The starting design is a 119-residue nanobody directed at a TetR/AcrR family transcriptional regulator from Alphaproteobacteria. All structures and binding outcomes here are computed, not measured.

Target sequence: MTRKLAKSAISQKRVLDAAAKIFRDYGYAGTTMRTIADEANLKAGSIYYHYKSKDELISAVLDIGMHAVLDTVNSALAALPADADVRLRIETAIRAHLSAIIDIGDYTLATRRVIGQVPEAIRAQNMRLRDSYASLWQAILVDAQKRGEFRADANITLSRLFILGALNWTVEWFKPGGRTIDEVAHEFAAVVLDGLGKPDSAKPKAAPAKARATPRITV

Starting nanobody: QVQLQESGGGLVQSGGSLRLSCAASRNISSFNSMGWYRQAPGNQRELVASIFSNGSTLYVDSVKGRFTISRDIAENTVYLQMNSLNPEDTAVYYCKGFEQEEKIYLLYWGKGTQVTVSS

Co-folded model of the target and the binder:
């Protein structure tokens, strides 16, 4: 171990990682404290030292998943120069988001599996964290629009939902060894900023009738 | 276990200032980030400010220009200087620590300190 960690922190990590995997595979109803302890290769006493119930444990898994994404994206953006342009900011946020959800893959997949199954109080707490993260993206996109990088009539709320939906789904199809996270992030940023259409589609339809070239009577 | 202990809350009049402190039971340079959240009665806990391991900071819009987050690594303490307080800042303020390294993901919360801003 290259870092000095307390024995308790190592044990807590094993419990959390096992919980994420078991919740991912078996859902909320299919998971018990015993199945988590078995997966972690820990005695039941060790698991209860950290978490008193399945509900406490899934709540921690969900919260860690969101904080990992929020902190990774905020840290990456904060490391940019103050004069970073919109394209760099958006690509950086996308790359950081993708890196985070892939790094915590079991936590992300567990969340997707169980969020509709967990008790309302737990779901509501996770939604508050999601709202904080959504506000970060809202601010980025509003700033881009204010700087003239987006159409003035673009719907920022719908765009945010579209972008985050596409990013979050990556955990389901991304495979190591294929495209890199950098390549995916670069392409997704291009879709967000440039779209798929050719630029000439912006040519005014009523571009001055070139002169109708119509005959003027007369010479 | 890591313990975070807030202090510096209290009653203050509108326009006043407070400085919150969050003392950590271990070296704060090992955290990926530390920060402050707040929760008003009947509301959800919300982010206020964060400081990251590289020293950079993030503020929500409602506190920009009024609040300053800082840290003293030697004292293992994170601070929130709160100026130009108004009644809408009334809340319990929580210190947060987040550790992410080599796929270790641990989140720590303090017990909270009450800030009350009177009209």
């Amino acid at each position: 171990m290259t870092r000095k960690l307390a024995k308790s922190a190592i044990s807590q990590k094993r419990v959390l990682d096992a919980a994420a995997k078991i919740f991912r595979d078996y859902g909320y109803a299919g998971t018990t404290m015993r199945t988590i302890a078995d997966e972690a290769n820990l005695k039941a006493g060790s698991i209860y030292y950290h978490y008193k119930s399945k509900d406490e444990l899934i709540s921690a898994v969900l919260d860690i998943g969101m904080h990992a994404v929020l902190d990774t994206v905020n840290s990456a953006l904060a490391a940019l120069p103050a004069d970073a342009d919109v394209r760099l900011r958006i690509e950086t946020a996308i790359r950081a988001h993708l890196s985070a959800i892939i790094d915590i893959g079991d936590y992300t997949l567990a969340t997707r599996r169980v969020i509709g199954q967990v008790p309302e109080a737990i779901r509501a707490q996770n939604m508050r964290l999601r709202d904080s993260y959504a506000s970060l993206w809202q601010a980025i996109l509003v700033d881009a629009q204010k700087r003239g990088e987006f159409r003035a009539d673009a719907n920022i709320t719908l765009s945010r939902l579209f972008i985050l939906g596409a990013l979050n789904w990556t955990v389901e199809w991304f495979k190591p060894g294929g495209r890199t996270i950098d390549e995916v992030a670069h392409e997704f940023a291009a879709v967000v900023l440039d779209g798929l259409g050719k630029p000439d589609s912006a040519k005014p339809k009523a571009a001055p009738a070139k002169a109708r070239a119509t005959p003027r009577i007369t010479v | 276990q890591v313990q975070l202990q807030e202090s510096g809350g209290g009653l203050v009049q509108s326009g006043g200032s407070l400085r919150l402190s969050c003392a950590a039971s271990r070296n704060i340079s090992s955290f990926n980030s530390m920060g402050w959240y707040r929760q008003a009665p009947g509301n959800q806990r919300e982010l206020v400010a964060s400081i990251f391991s590289n020293g950079s900071t993030l503020y929500v819009d409602s506190v920009k220009g009024r609040f300053t987050i800082s840290r003293d690594i030697a004292e293992n303490t994170v601070y929130l200087q709160m100026n130009s307080l108004n009644p809408e800042d009334t809340a319990v303020y929580y210190c947060k620590g987040f550790e992410q390294e080599e796929k270790i993901y641990l989140l720590y919360w303090g017990k909270g300190t009450q800030v009350t801003v009177s009209s």

Residues are numbered sequentially along each chain, not by an antibody scheme. The nanobody sits mainly on its CDR3. Its Phe98 lies against target His67, Ala68 and Asp71, and its Tyr105 against target Ile64, Ile104 and Tyr107. Nanobody Glu101, Ile104 and Leu106 meet the target's N-terminal stretch, while Lys103 forms a salt bridge with target Asp103. Outside CDR3, Ser33 hydrogen-bonds to target Asp71 and Phe52 rests on target Asn74.

Every swap is in the nanobody, and each design is built from and compared with the incumbent, the best design so far.

## Design 1

Phenylalanine 52 to isoleucine, with leucine 106 to phenylalanine, gives a much poorer predicted binder. Position 52 gives up the flat ring that lay on target Asn74, while 106 gains bulk where leucine fitted against target Ala9 and Gln12. No reliable pose emerges, and either change of shape could be responsible.

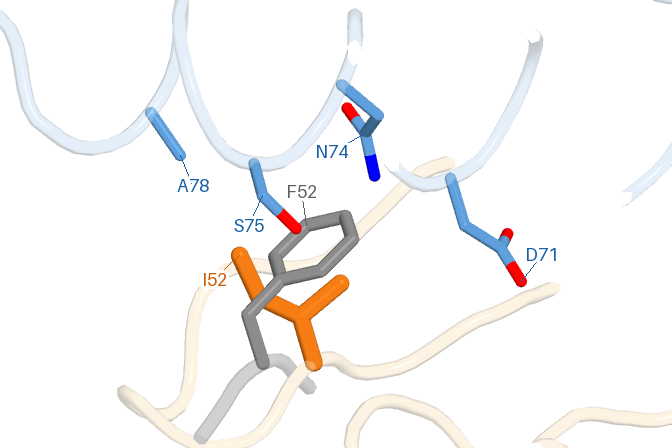
Phenylalanine 52 to isoleucine, with the old side chain gray, the new one orange, and target Asp71, Asn74, Ser75 and Ala78 blue. Here and below, any dashes link polar atoms that lie close in one sampled model; the text counts only contacts that most of the models share.

## Design 2

The swaps are serine 56 to arginine, glutamine 100 to glutamate, isoleucine 104 to arginine and leucine 107 to phenylalanine. Predicted affinity falls sharply, and the binding mode becomes uncertain. Only Ile104 had substantial contacts, with target Leu5 and Lys13. Arginine there might repel the lysine, but the other swaps cannot be excluded.

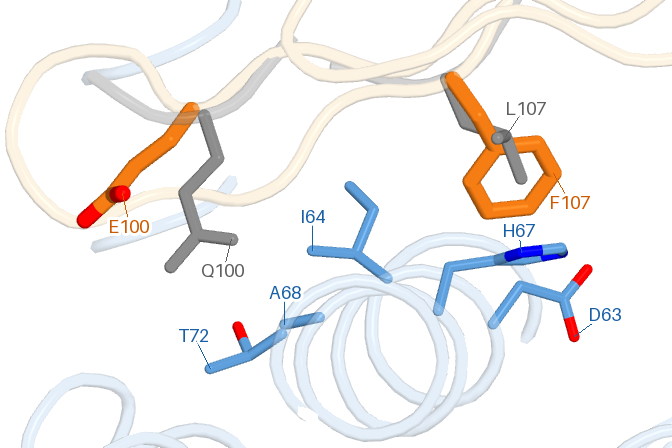
Leucine 107 to phenylalanine and glutamine 100 to glutamate, overlaid on the earlier pose near target Asp63, His67, Ala68 and Thr72.

## Design 3

Changing both phenylalanine 52 and leucine 58 to arginine is predicted to be strongly deleterious. Phe52 leaned on target Asn74, which Leu58 only grazed. Two flexible cations may be poor substitutes for hydrophobic surface here, though no dependable pose is available to check this.

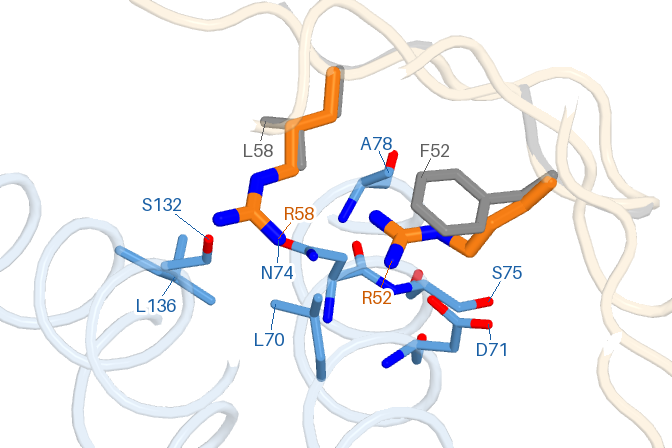
Phenylalanine 52 and leucine 58 to arginine, overlaid on the earlier pose near target Leu70, Asn74, Ser132 and Leu136.

## Design 4

Serine 56 to leucine, leucine 58 to tyrosine, glutamate 99 to aspartate and glutamate 102 to glycine together make a far poorer predicted binder. The original residues had little or no target contact, so lost interactions do not explain why the nanobody no longer docks convincingly.

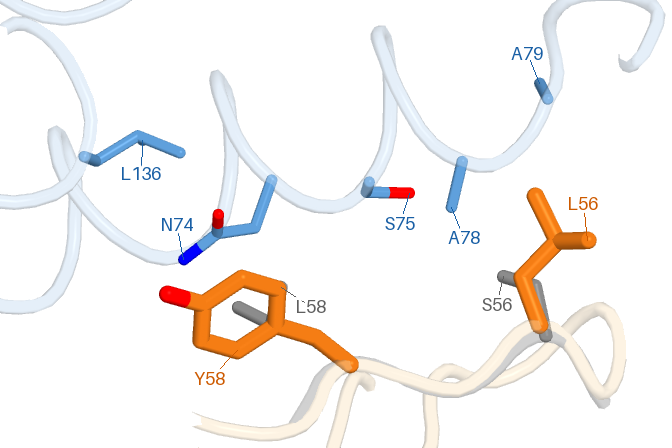
Leucine 58 to tyrosine and serine 56 to leucine, overlaid on the earlier pose near target Asn74, Ala78 and Leu136.

## Design 5

With asparagine 54 to lysine and tyrosine 105 to valine, predicted affinity falls steeply. Asn54 only brushed target Ala79, whereas Tyr105 covered target Ile64, Ile104 and Tyr107 and hydrogen-bonded to the backbone of target Asp103. Valine is probably too short to do either, although the pose is unresolved and the lysine may contribute.

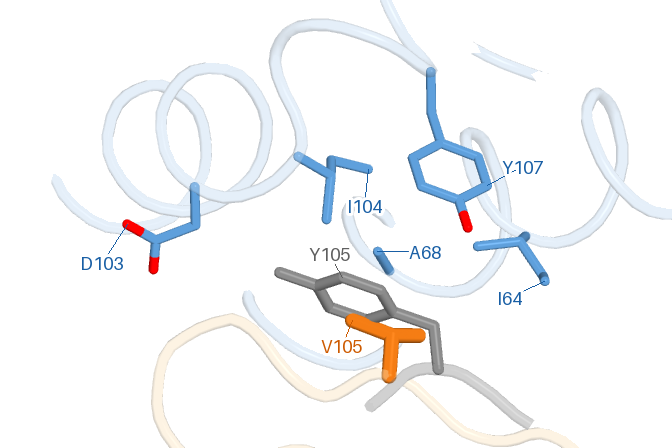
Tyrosine 105 to valine beside target Ile64, Asp103, Ile104 and Tyr107.

## Design 6

Isoleucine 104 to aspartate, paired with tyrosine 105 to leucine, is predicted to be very harmful. Aspartate could in principle pair with target Lys13, but it removes the hydrophobic surface that met target Leu5. Leucine lacks both the ring and the hydroxyl of Tyr105. No credible pose results, and the starting design remains the incumbent.

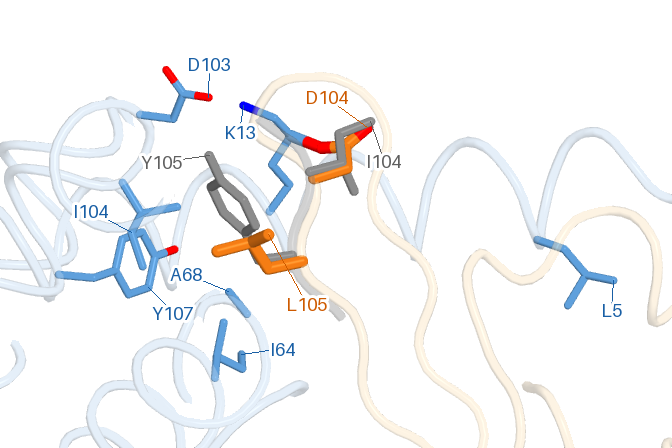
Tyrosine 105 to leucine and isoleucine 104 to aspartate near target Leu5, Lys13, Ile64 and Tyr107.

## Design 7

Phenylalanine 31 to asparagine, serine 53 to valine and leucine 58 to phenylalanine produce a better predicted binder. Position 31 has no steady contact before or after. Val53 now presses on target Asp71 and Ser75, where serine made no lasting contact. Phe58 reaches target Asp131 and Ser132, and the unchanged Phe52 also meets Ser132. The broader CDR2 footprint plausibly explains the gain, and all three swaps are carried forward.

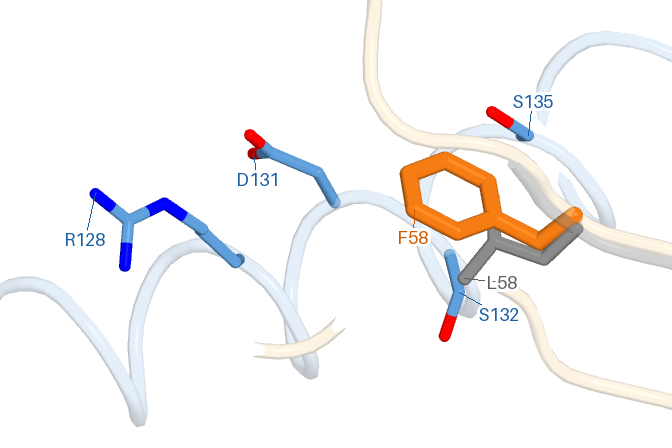
Leucine 58 to phenylalanine, with the old nanobody overlaid on the new pose, near target Arg128, Asp131, Ser132 and Ser135.

## Design 8

Serine 56 to tyrosine is the only swap, and predicted affinity rises. Serine just skimmed target Asn74. Tyrosine lies against target Leu136 and hydrogen-bonds to the backbone at Ser132 and Leu136, so its ring and polar tip both appear useful. Nearby, nanobody Phe52 picks up target Leu129, and Asn54 picks up target Ala78. This design becomes the incumbent.

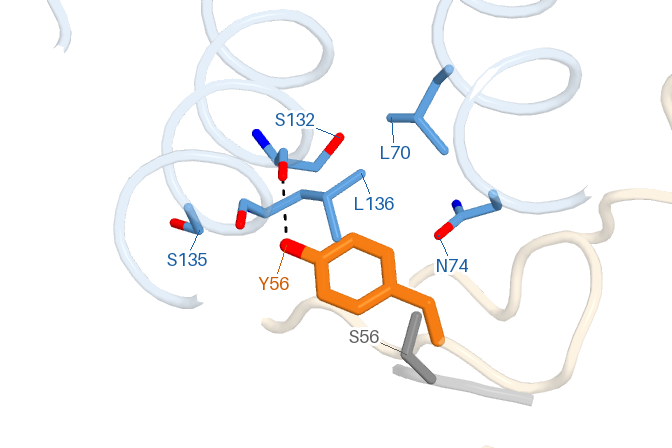
Serine 56 to tyrosine among target Asn74, Ser132, Ser135 and Leu136.

## Design 9

Tyrosine 105 to phenylalanine is predicted to be deleterious. The ring stays on target Ile64 and Ile104 and trades Ala68 for Tyr107, but without a hydroxyl it cannot keep the hydrogen bond to target Asp103. That bond probably matters in this pose. Nanobody Phe52 also slips off target Leu129. Tyrosine is retained.

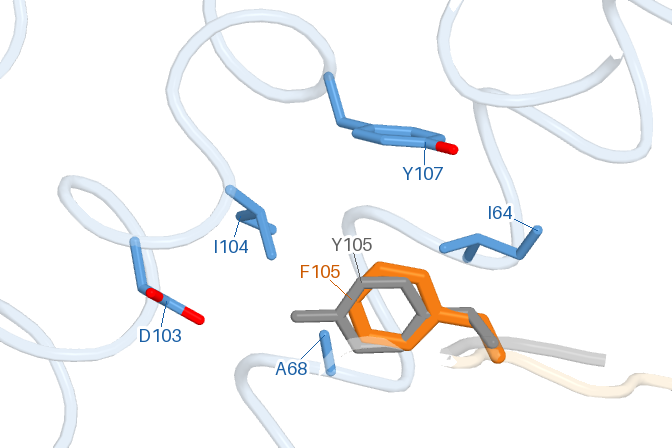
Tyrosine 105 to phenylalanine near target Ile64, Ala68, Asp103, Ile104 and Tyr107.

## Design 10

Glutamine 100 to isoleucine yields a poorer predicted binder. In the incumbent, glutamine hydrogen-bonds to target Thr72. Isoleucine offers only nonpolar contact with target Ala68, which seems insufficient compensation. Nanobody Tyr105 also shifts from target Ala68 to Tyr107, and Phe52 loses target Leu129. Glutamine stays.

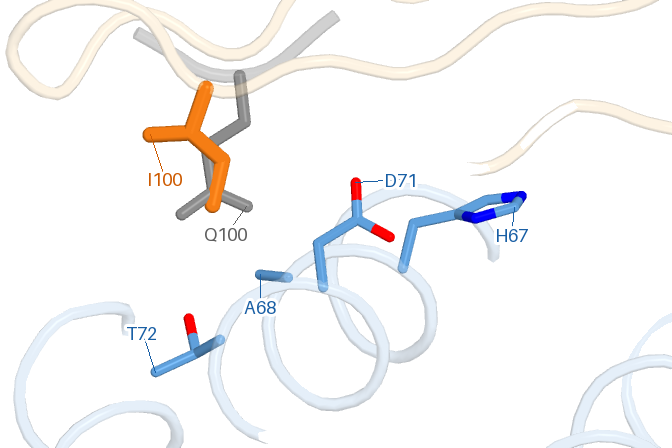
Glutamine 100 to isoleucine beside target His67, Ala68, Asp71 and Thr72.

## Design 11

Asparagine 32 to threonine, phenylalanine 58 to proline, tyrosine 105 to methionine and leucine 106 to alanine are jointly predicted to be highly deleterious. They remove the ring on target Asp131 and Ser132, the ring on target Ile64 and Ile104, and most of the side chain meeting target Ala9 and Gln12. Proline may also distort the backbone. With no trustworthy pose, these effects cannot be separated.

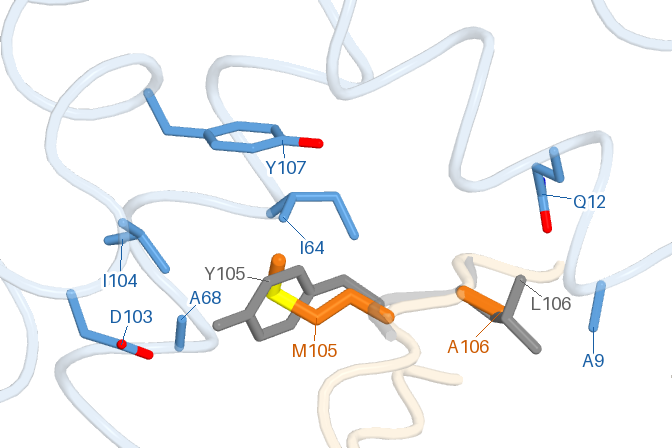
Tyrosine 105 to methionine and leucine 106 to alanine near target Ala9, Gln12, Ile64 and Ile104.

## Design 12

On swapping valine 53 to glutamine, predicted affinity falls sharply. Valine nestled against target Asp71, Asn74 and Ser75. Glutamine gains a hydrogen bond to Ser75 but gives up that packing, and nanobody Phe52 again loses target Leu129. Although these helix residues are polar, a compact branched side chain seems to fit them better than a long amide. Valine stays.

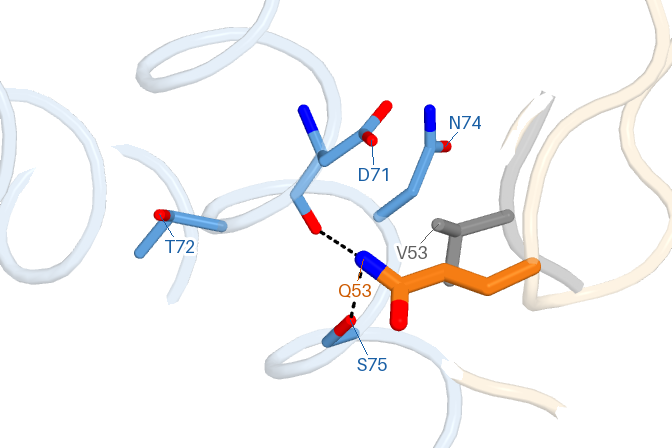
Valine 53 to glutamine against target Asp71, Thr72, Asn74 and Ser75.

## Design 13

This design combines asparagine 32 to arginine, asparagine 54 to phenylalanine, phenylalanine 58 to histidine and lysine 103 to glycine. The set is predicted to be beneficial, and all four swaps enter the incumbent.

The pose shifts. Position 32, formerly just grazing target Arg3, now forms a salt bridge with target Asp71 and a hydrogen bond to Ser75. Position 54 exchanges its contacts with target Asn74 and Ala78 for packing on Leu77 and Arg89. His58 keeps a ring on target Asp131 and Ser132 and adds a hydrogen bond to Ser135. Gly103 bonds through its backbone to target Lys13, which lysine hardly reached.

Elsewhere, nanobody Asn31 and Ser50 gain hydrogen bonds, and Phe52 moves from target Leu129 to Leu136. Nanobody Ser33 loses its bond to target Asp71, and Leu47 leaves target Arg128. No single swap can be credited.

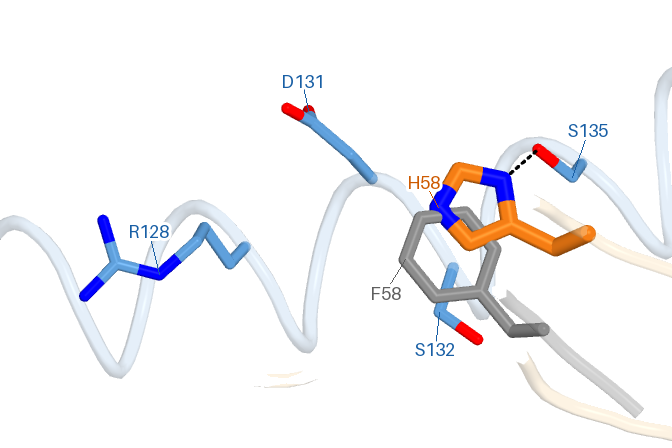
Phenylalanine 58 to histidine near target Arg128, Asp131, Ser132 and Ser135.

## Design 14

Glutamate 101 to valine, with tyrosine 105 to phenylalanine, is predicted to be helpful, and both are kept. Position 101 has no steady contact in either form, and both rings at 105 cover target Ile64, Ile104 and Tyr107. Unlike in design 9, the tyrosine being replaced has no hydrogen bond to target Asp103, so removing its hydroxyl probably costs little. The contacts do not explain the gain itself, which could come from either swap.

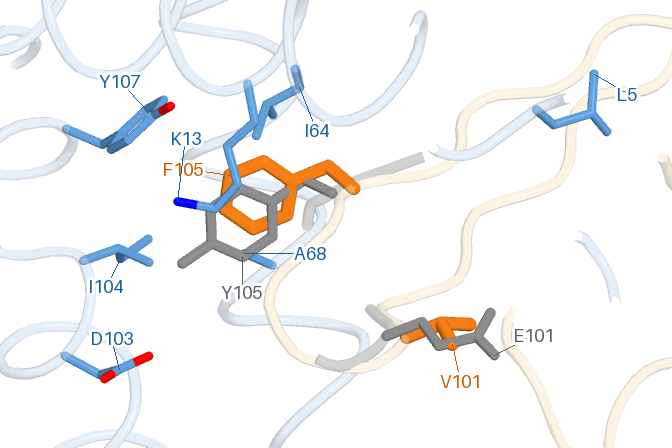
Tyrosine 105 to phenylalanine and glutamate 101 to valine near target Leu5, Lys13, Ile64, Ile104 and Tyr107.

## Design 15

Phenylalanine 54 to valine makes a much poorer predicted binder. Valine still meets target Leu77 and adds Ala78, but it no longer reaches Arg89. Nanobody Asn31 loses its hold on target Asn74 and Ala78, and Phe52 moves from target Ser132 to Asn74. The large ring appears to help seat the neighboring residues as well as making its own contacts, and it is retained.

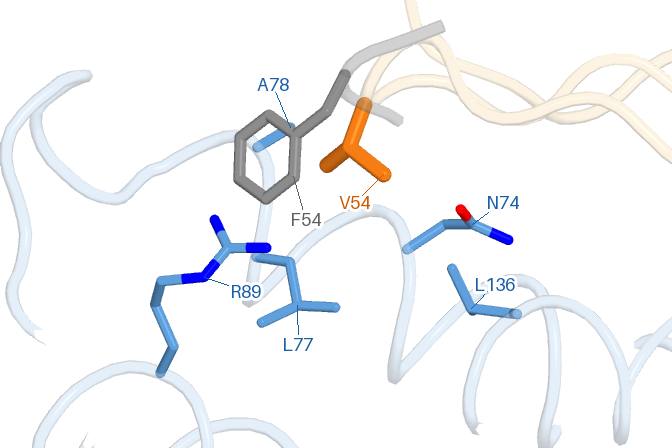
Phenylalanine 54 to valine near target Asn74, Leu77, Ala78 and Arg89.

## Design 16

Arginine 32 to isoleucine and leucine 107 to lysine are together predicted to be very harmful. Isoleucine scarcely reaches target Asp71, forfeiting the salt bridge and the hydrogen bond to Ser75. Lys107 only brushes target Asp63, and both it and nanobody Lys96 lack the earlier packing on target His67. New contacts, including a salt bridge from nanobody Glu99 to target Arg3, evidently do not compensate. Either swap could account for the decline.

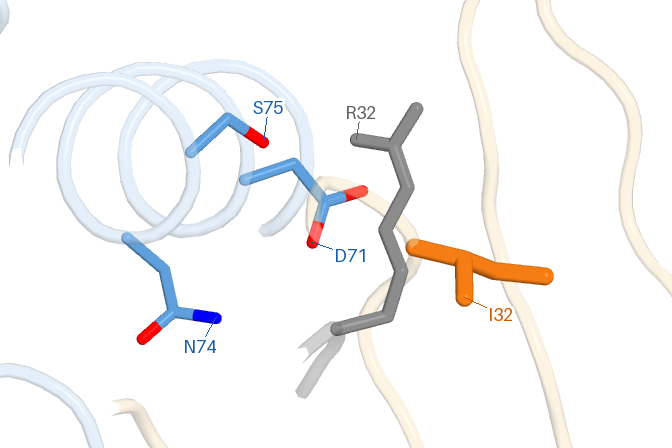
Arginine 32 to isoleucine beside target Asp71, Asn74 and Ser75.

## Design 17

With asparagine 31 to serine, phenylalanine 54 to tyrosine, phenylalanine 98 to tryptophan and glycine 103 to tryptophan, predicted affinity falls a long way. Asn31 had engaged target Asn74 and Ala78, and the other three swaps add bulk. Tryptophan may crowd target His67, Ala68 and Asp71 at position 98, or target Lys13 at 103, but no clear pose is found to confirm this.

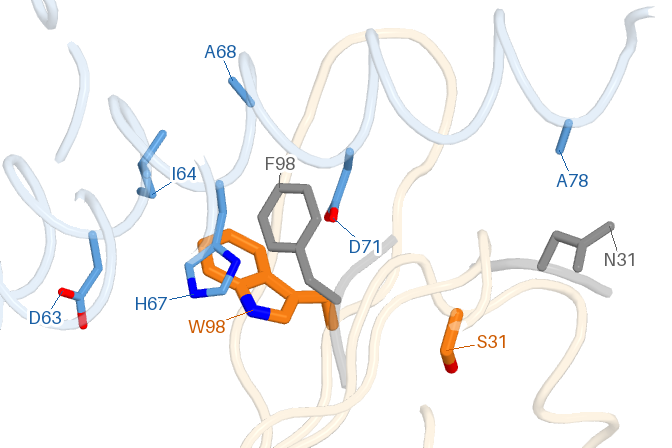
Phenylalanine 98 to tryptophan and asparagine 31 to serine near target His67, Ala68, Asp71 and Ala78.

## What the target favors

Design 14 is the best overall, a far better predicted binder than the start, with a confidently modelled interface. It carries Asn31, Arg32, Val53, Phe54, Tyr56, His58, Val101, Gly103 and Phe105.

Final nanobody: QVQLQESGGGLVQSGGSLRLSCAASRNISSNRSMGWYRQAPGNQRELVASIFVFGYTHYVDSVKGRFTISRDIAENTVYLQMNSLNPEDTAVYYCKGFEQVEGIFLLYWGKGTQVTVSS

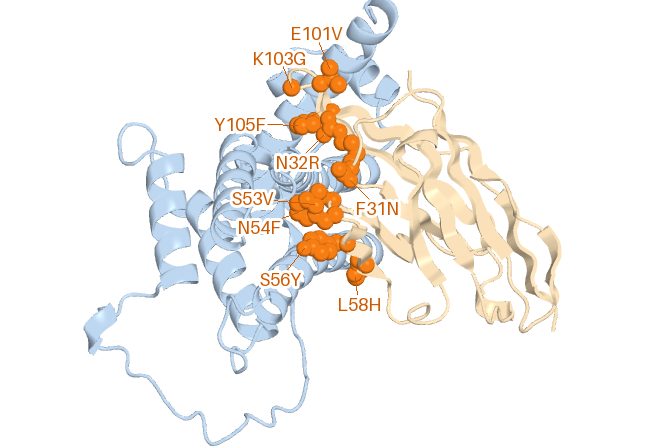
The whole final complex, with the target pale blue, the nanobody pale orange and side chains that differ from the start as orange spheres.

The predictions favor a CDR2 rich in rings, spread over a mostly helical surface. Single swaps support a compact hydrophobe at 53, a large aromatic at 54 reaching target Leu77 and Arg89, and tyrosine at 56, which ends up against target Leu136, Ala139 and Ile140 and bonded to Asp143. Phe52 on target Leu70, Ser132 and Leu136, and His58 on target Ser135, complete the patch, though neither is tested alone.

Along the helix bearing target Asp71, the predictions favor matched polar partners. Nanobody Gln100 hydrogen-bonds to Asp71 and Thr72, Arg32 pairs with Asp71, and Lys96 pairs with target Asp63. Nanobody Phe98 and Leu107 supply packing on target His67. Position 105 appears to need an aromatic against target Ile64, Ile104 and Tyr107, with a hydroxyl useful when the pose lets it reach target Asp103.

The predictions argue against shrinking 54, placing a long polar side chain at 53, or making 100 hydrophobic. Less directly, from combined swaps, they discourage removing the rings at 52 and 105, charging nanobody position 104, or putting tryptophan at 98 and 103.